User: The target is a putative pterin-4-alpha-carbinolamine dehydratase from Pseudomonadota: MSPVLAGADRAAALASLSGWVERDDGSSLFREFVFRDFAEAFAFMTQVALAAERLEHHPDWTNRWNRVEITLSTHESGGLTERDIALAHEIDRAAL
The starting binder is a nanobody, numbered sequentially along its chain: QVQLQESGGGLVQPGGSLRLSCAASGSSISGLLMGWYRQAPGKQRELVAAINNEGLTAYADSVKGRFTISRDNAKNTVYLQMNSLKPEDTAVYYCTAIDQSEQKAYWGQGTQVTVSS

Co-folded model of the target and the binder:
């Protein structure tokens, strides 16, 4: 079970990200991605699914046409963990 | 958990046509997002076509107007009709499924398409 990020470690981890919004009293991260069309959104979701499988940590997402909304959390730990941060970086990379 | 098996690849002359099939087993495809990728030697895998669970389709610019993706949920099968084939369409073609509820992607083993005169 990954430890919940706290204090300076939490602050540094969040500073390494841009475009993600804290939600649920700081226990989750949210970001919406908008693509040119469904093909780009599909390719993005495929890459995110591969990263999630490799990291053994899965996002919650919804897809509508060219839009993908993603929420990251570590429910079993009760707060954000380094796993959420690692997945956020992989998701940002997939969106380039 | 779904398993995907492609078929219908082969050797074809430029200007010809092929129809790829992707038969799924283990689970129904009716709720899945489906797509076709291809990978040419020495190149990165690229998305060719995708179809969502409601039938909305999208295509790579390089194949628009020539390729058509379709799904038959009753047969648990996805198709790629490829017309007006060009040598640059030569690649291994992979069927892909995305399970949105599990955020997982599934891949077939691929089928070779070779367009050569």
């Amino acid at each position: 079970m990954s430890p919940v990020l706290a204090g300076a470690d939490r602050a540094a981890a969040l500073a390494s990200l841009s475009g993600w919004v804290e939600r649920d009293d700081g226990s989750s991260l949210f970001r919406e991605f908008v693509f040119r069309d469904f093909a780009e959104a599909f390719a993005f979701m495929t890459q995110v699914a591969l990263a999630a499988e490799r990291l053994e940590h899965h996002p919650d997402w919804t897809n509508r046409w060219n839009r993908v909304e993603i929420t990251l959390s570590t429910h079993e730990s009760g707060g954000l963990t380094e796993r959420d941060i690692a997945l956020a970086h992989e998701i940002d990379r997939a969106a380039l | 958990q779904v398993q995907l098996q492609e078929s219908g690849g082969g050797l074809v002359q430029p200007g010809g046509s092929l129809r790829l099939s992707c038969a799924a087993s283990g689970s129904s495809i009716s709720g899945l997002l489906m797509g076709w990728y291809r990978q040419a030697p020495g190149k990165q895998r690229e998305l060719v076509a995708a179809i969502n669970n409601e039938g909305l389709t999208a295509y790579a610019d390089s194949v628009k107007g020539r390729f058509t993706i379709s799904r038959d949920n009753a047969k648990n099968t996805v198709y790629l009709q490829m017309n007006s084939l060009k040598p640059e369409d030569t690649a291994v073609y992979y069927c892909t499924a995305i399970d949105q509820s599990e955020q997982k992607a599934y891949w077939g083993q691929g089928t070779q398409v070779t367009v050569s005169s």
Where does it sit?

Expert: On a largely hydrophobic helical face bearing the target's Phe38, Ala39, Phe42, Met45 and Thr46, flanked by Trp61, Asn63 and Trp65. All structures and outcomes here come from prediction, not from an assay. Each design is compared with the reference, the best one so far.

User: The binder's Leu33, in CDR1, rests on the target's Phe42 and Met45. Which way does affinity move with Leu33→Asp?

Expert: Sharply upward, in the prediction, making this the reference. Asp33 lies against the target's Phe38 and Phe42, while the binder's Gln100 gains hydrogen bonds to Trp61 and Asn63. A charge beside aromatic rings is an unexpected fit, so the benefit may come indirectly, from CDR3 settling differently.

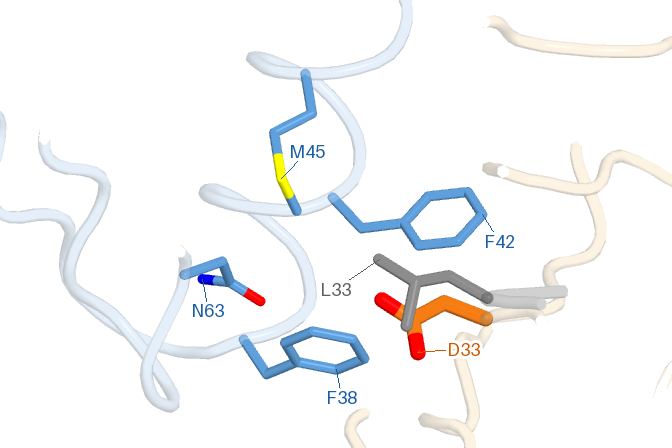
Leu33→Asp, old side chain gray and new orange, with the target's Phe38, Phe42, Met45 and Asn63 in blue. These views use one predicted model apiece and draw its polar contacts as dashes; the description keeps to bonds found in a majority of the models.

User: Asp33 now touches those two phenylalanines. What follows from Asp33→Ile?

Expert: Decline, and a steep predicted one. No reliable pose emerges. Since leucine also does worse than aspartate, this position seems to disfavor bulky hydrophobic side chains.

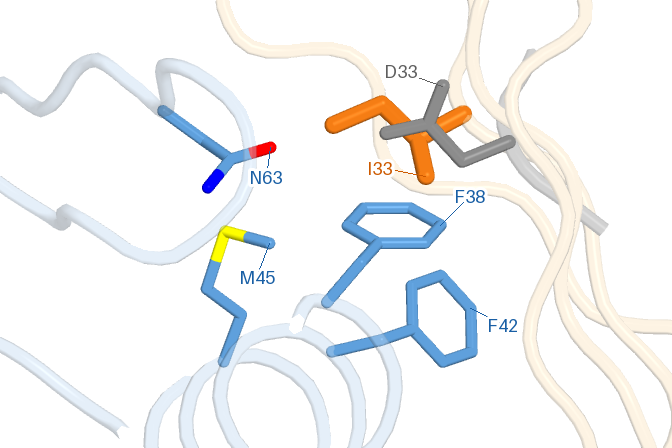
Asp33→Ile near the target's Phe38, Phe42 and Met45.

User: In CDR3, Ile98 contacts the target's Phe42, Met45 and Thr46. Would Ile98→Pro help or hurt?

Expert: Hurt badly, the model predicts, leaving the pose uncertain. Proline probably removes hydrophobic reach and constrains the backbone at the loop's base.

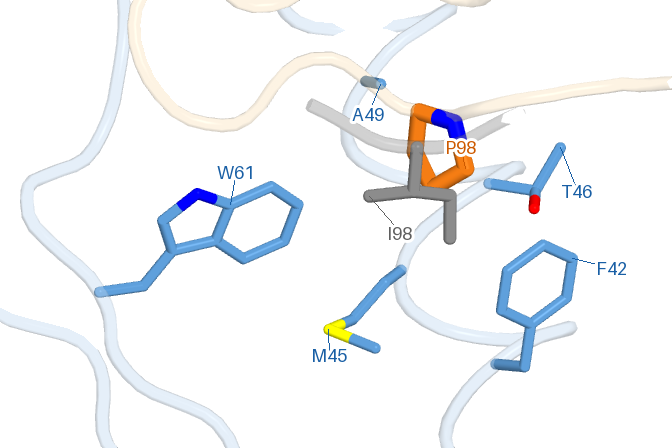
Ile98→Pro beside the target's Phe42, Met45 and Thr46.

User: Asp33 meets the target's Phe38 and Phe42, and CDR2's Leu56 meets its Trp65. Should Asp33→Asn + Leu56→Ile keep, gain or lose binding?

Expert: It is expected to lose a lot. Both residues keep their partners, but the binder's Gln100 loses its hydrogen bond to Trp61. Aspartate's charge may matter, though the two changes cannot be separated.

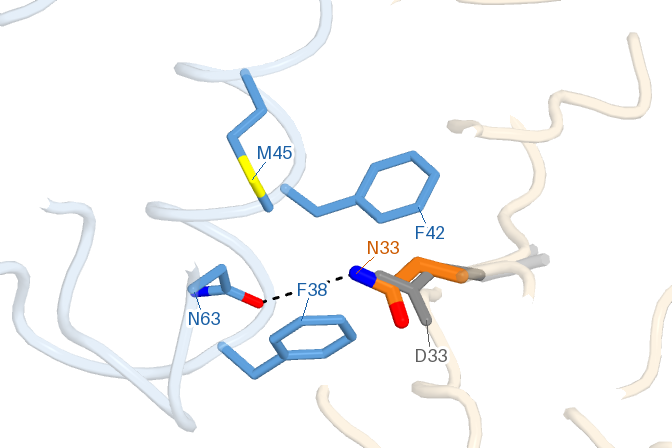
Asp33→Asn near the target's Phe38, Phe42 and Met45.

User: CDR2's Ala58 sits against the target's Phe38 and Ala39. What does Ala58→Val do to the complex?

Expert: Weakens it greatly in the model, with no dependable pose. The space probably fits a methyl group and little more.

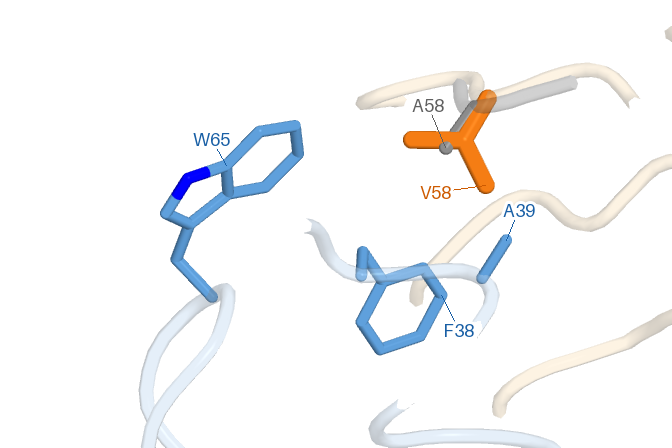
Ala58→Val beside the target's Phe38, Ala39 and Trp65.

User: Gln100 touches the target's Met45 and hydrogen-bonds to Trp61 and Asn63, while Gln103 leans on its Pro59 and Trp61. Where does affinity go with Gln100→Ile + Gln103→Arg?

Expert: Far downward, as computed, and the binder cannot be placed confidently. Isoleucine's side chain cannot form those hydrogen bonds, but arginine's size and charge could also contribute.

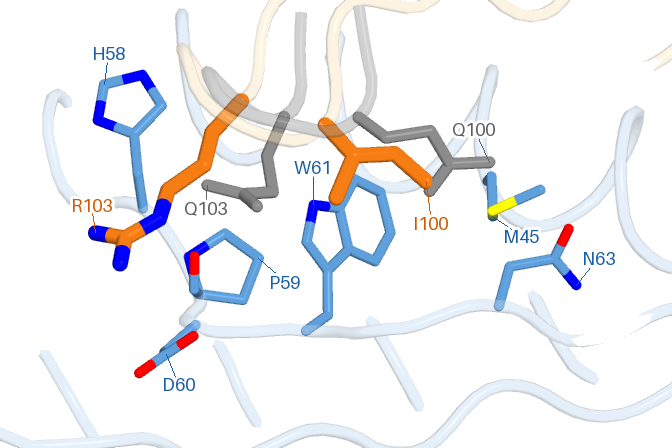
Gln100→Ile + Gln103→Arg near the target's Met45, Pro59, Trp61 and Asn63.

User: Met34, in CDR1, grazes the target's Phe42, and Ile98 contacts Phe42, Met45 and Thr46. A verdict on Met34→Leu + Ile98→Leu?

Expert: Improvement, by prediction, so both changes enter the reference. Leu34 remains marginal, Leu98 keeps Phe42 and Met45, and the binder's Gln100 adds packing against Trp61, although its Tyr37 loses a hydrogen bond to the target's Thr46. CDR3 may fit better, but neither change can be credited alone.

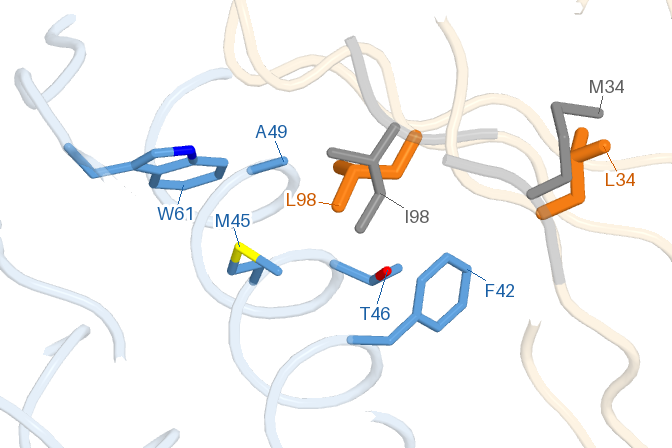
Met34→Leu + Ile98→Leu near the target's Phe42, Met45, Thr46 and Trp61.

User: Gln100 now nestles against the target's Met45, Trp61 and Asn63, hydrogen-bonding to the latter two. Does Gln100→Asp help or hurt?

Expert: It is predicted to hurt. Asp100 keeps only the hydrogen bond to Trp61. Being shorter and lacking an amide donor, it probably cannot bridge the same residues.

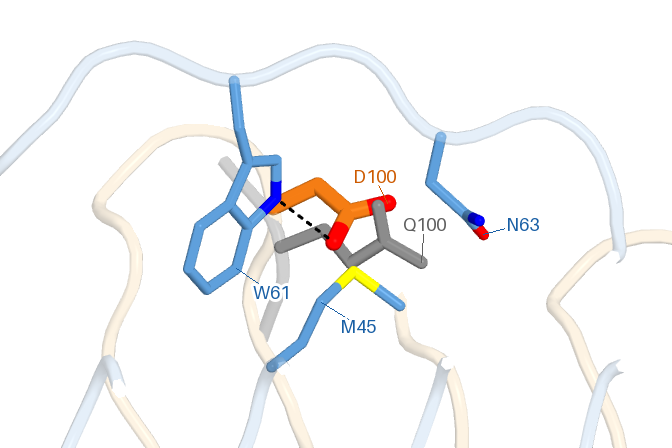
Gln100→Asp beside the target's Met45, Trp61 and Asn63.

User: Leu56 rests on the target's Trp65. Does Leu56→Val keep, gain or lose binding?

Expert: It is expected to keep about the same binding, and the reference retains leucine. Val56 only brushes the target's Phe38 and Trp65, suggesting that close packing here contributes little.

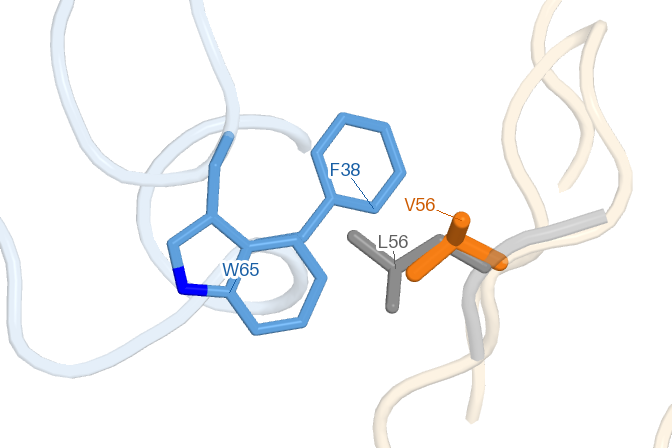
Leu56→Val near the target's Phe38 and Trp65.

User: Leu98 covers the target's Phe42 and Met45. How does Leu98→Ser affect the complex's strength?

Expert: The modelled complex weakens severely and has no trustworthy pose. A small polar side chain presumably leaves that hydrophobic patch poorly covered.

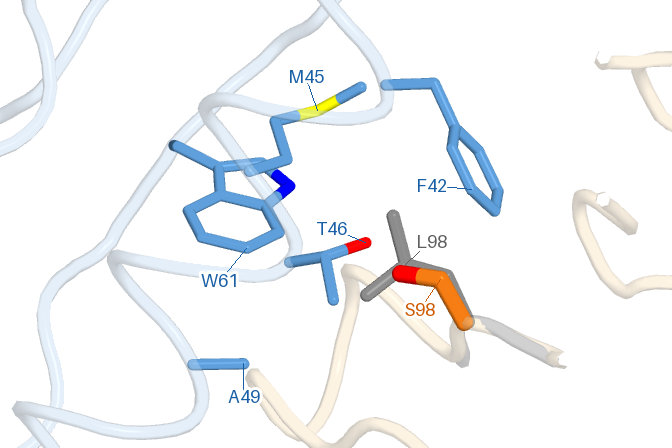
Leu98→Ser overlaid on the reference pose, near the target's Phe42, Met45 and Thr46.

User: Leu34 skims the target's Phe42, while Leu98 contacts it and Met45. Which direction for Leu34→Asp + Leu98→Pro?

Expert: Steeply downward in predicted affinity, with the pose unresolved. Proline at 98 does poorly alone and may explain this. Position 34 usually faces a nanobody's core, where a charge could add trouble.

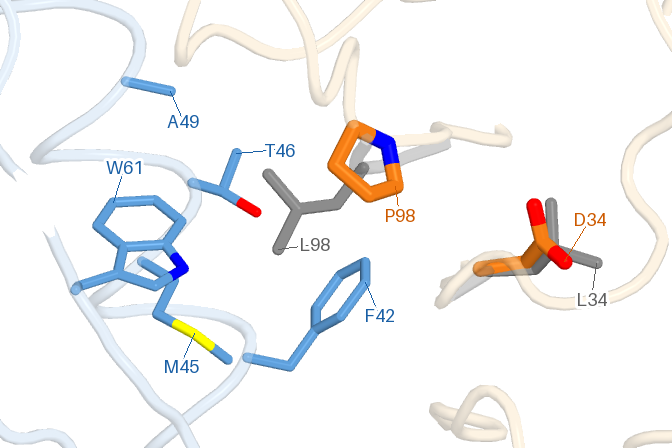
Leu34→Asp + Leu98→Pro overlaid on the reference pose, near the target's Phe42, Met45 and Thr46.

User: Thr57, in CDR2, has no consistent contact with the target. What is the verdict on Thr57→Pro?

Expert: Improvement in computed binding, and Pro57 joins the reference. It only grazes the target's Trp65, so contacts do not explain the gain. It may stiffen the backbone between the binder's Leu56 and Ala58.

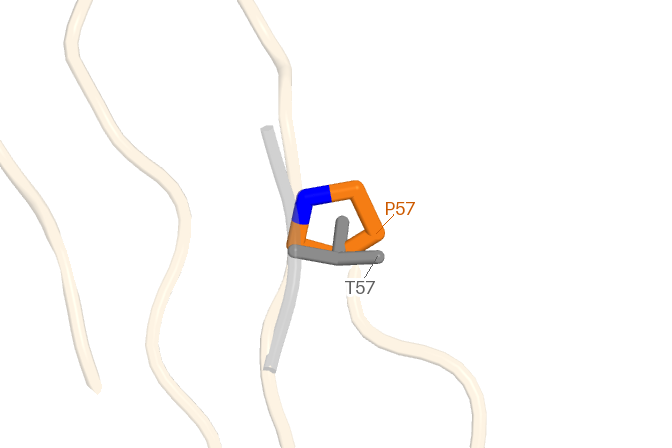
Thr57→Pro, with no target residue close enough to draw.

User: Given that faint touch on Trp65, would Pro57→Lys help or hurt?

Expert: Hurt, according to the prediction. Lys57 finds no lasting partner. Like threonine, it leaves the backbone freer than proline does, which fits the stiffening idea.

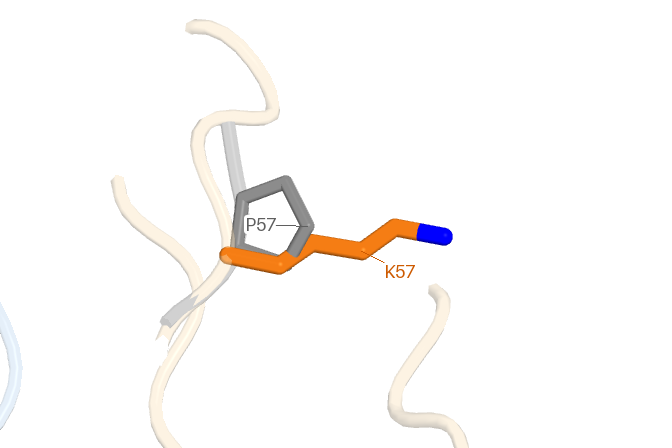
Pro57→Lys, with no target residue close enough to draw.

User: Ala58 still meets the target's Phe38 and Ala39. Is Ala58→Leu likely to keep, gain or lose binding?

Expert: Likely to lose heavily, the model says. Leu58 touches the same pair, but the binder's Leu47 loses the target's Ala43, and CDR3 contacts shift. As with valine, extra bulk probably disturbs a close fit.

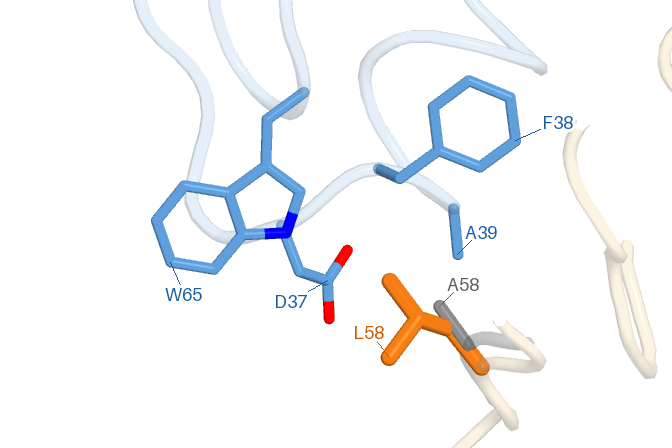
Ala58→Leu beside the target's Asp37, Phe38, Ala39 and Trp65.

User: The binder's Ala50, in CDR2, lies against the target's Phe38 and Phe42. What does Ala50→Leu do to the complex?

Expert: Weakens it drastically in the prediction, with no credible pose. Alanine's small size likely leaves room for those rings.

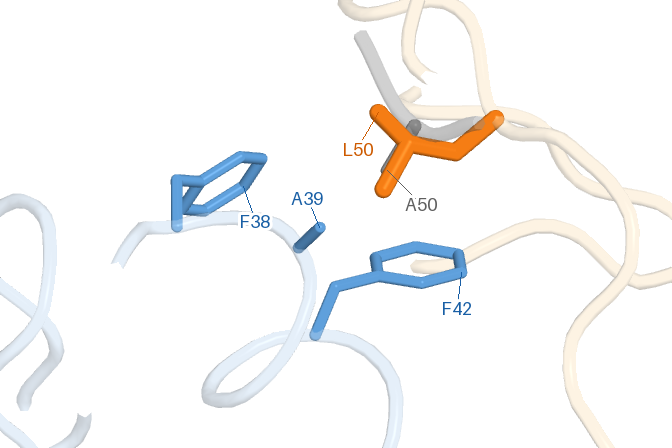
The binder's Ala50→Leu beside the target's Phe38, Ala39 and Phe42.

User: Leu98 contacts the target's Phe42 and Met45, and CDR3's Glu102 brushes its His58. Where does affinity move with Leu98→Tyr + Glu102→Gln?

Expert: Far downward, as modelled. Tyr98 also reaches the target's Thr46 and Trp61, hydrogen-bonding to the latter, while Gln102 has no stable contact. However, the binder's Gln100 loses Met45 and its own bond to Trp61. Tyrosine may crowd it out, though losing Glu102's charge could matter too.

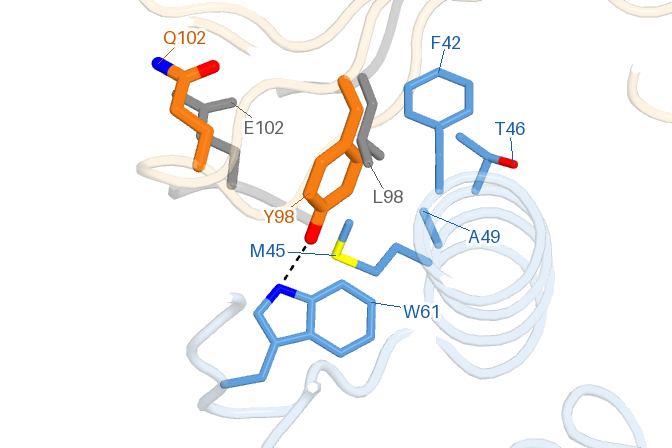
Leu98→Tyr + Glu102→Gln near the target's Phe42, Met45, Thr46 and Trp61.

User: Which design is best overall?

Expert: The one carrying Leu33→Asp + Met34→Leu + Thr57→Pro + Ile98→Leu, which has a confident pose and far better predicted binding than the start: QVQLQESGGGLVQPGGSLRLSCAASGSSISGLDLGWYRQAPGKQRELVAAINNEGLPAYADSVKGRFTISRDNAKNTVYLQMNSLKPEDTAVYYCTALDQSEQKAYWGQGTQVTVSS

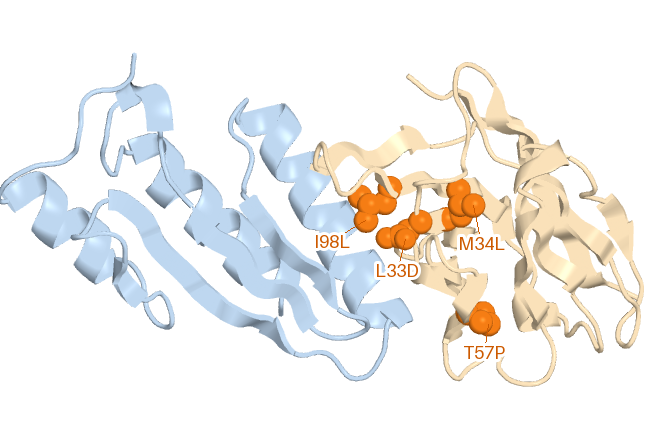
The final complex, target pale blue and binder pale orange, with changed side chains as orange spheres.

User: What does this target want from a binder?

Expert: The predictions favor a snug fit around the target's Phe38 and Phe42, with small alanines at binder positions 50 and 58 and aspartate at 33. They favor a medium-sized aliphatic residue at 98 over the target's Phe42 and Met45, and glutamine at 100 hydrogen-bonding to its Trp61 and Asn63. Leu34 accompanies Leu98, proline suits 57, and 56 tolerates valine. The framework's Tyr37, Leu47 and Trp107 add packing, and the binder's Asp61 forms a salt bridge with the target's Arg36, though no design varies these.

The predictions argue against extra bulk at 50 or 58, leucine or isoleucine at 33, proline or serine at 98, and changes that cost Gln100 its hydrogen bonds, even when they add contacts elsewhere.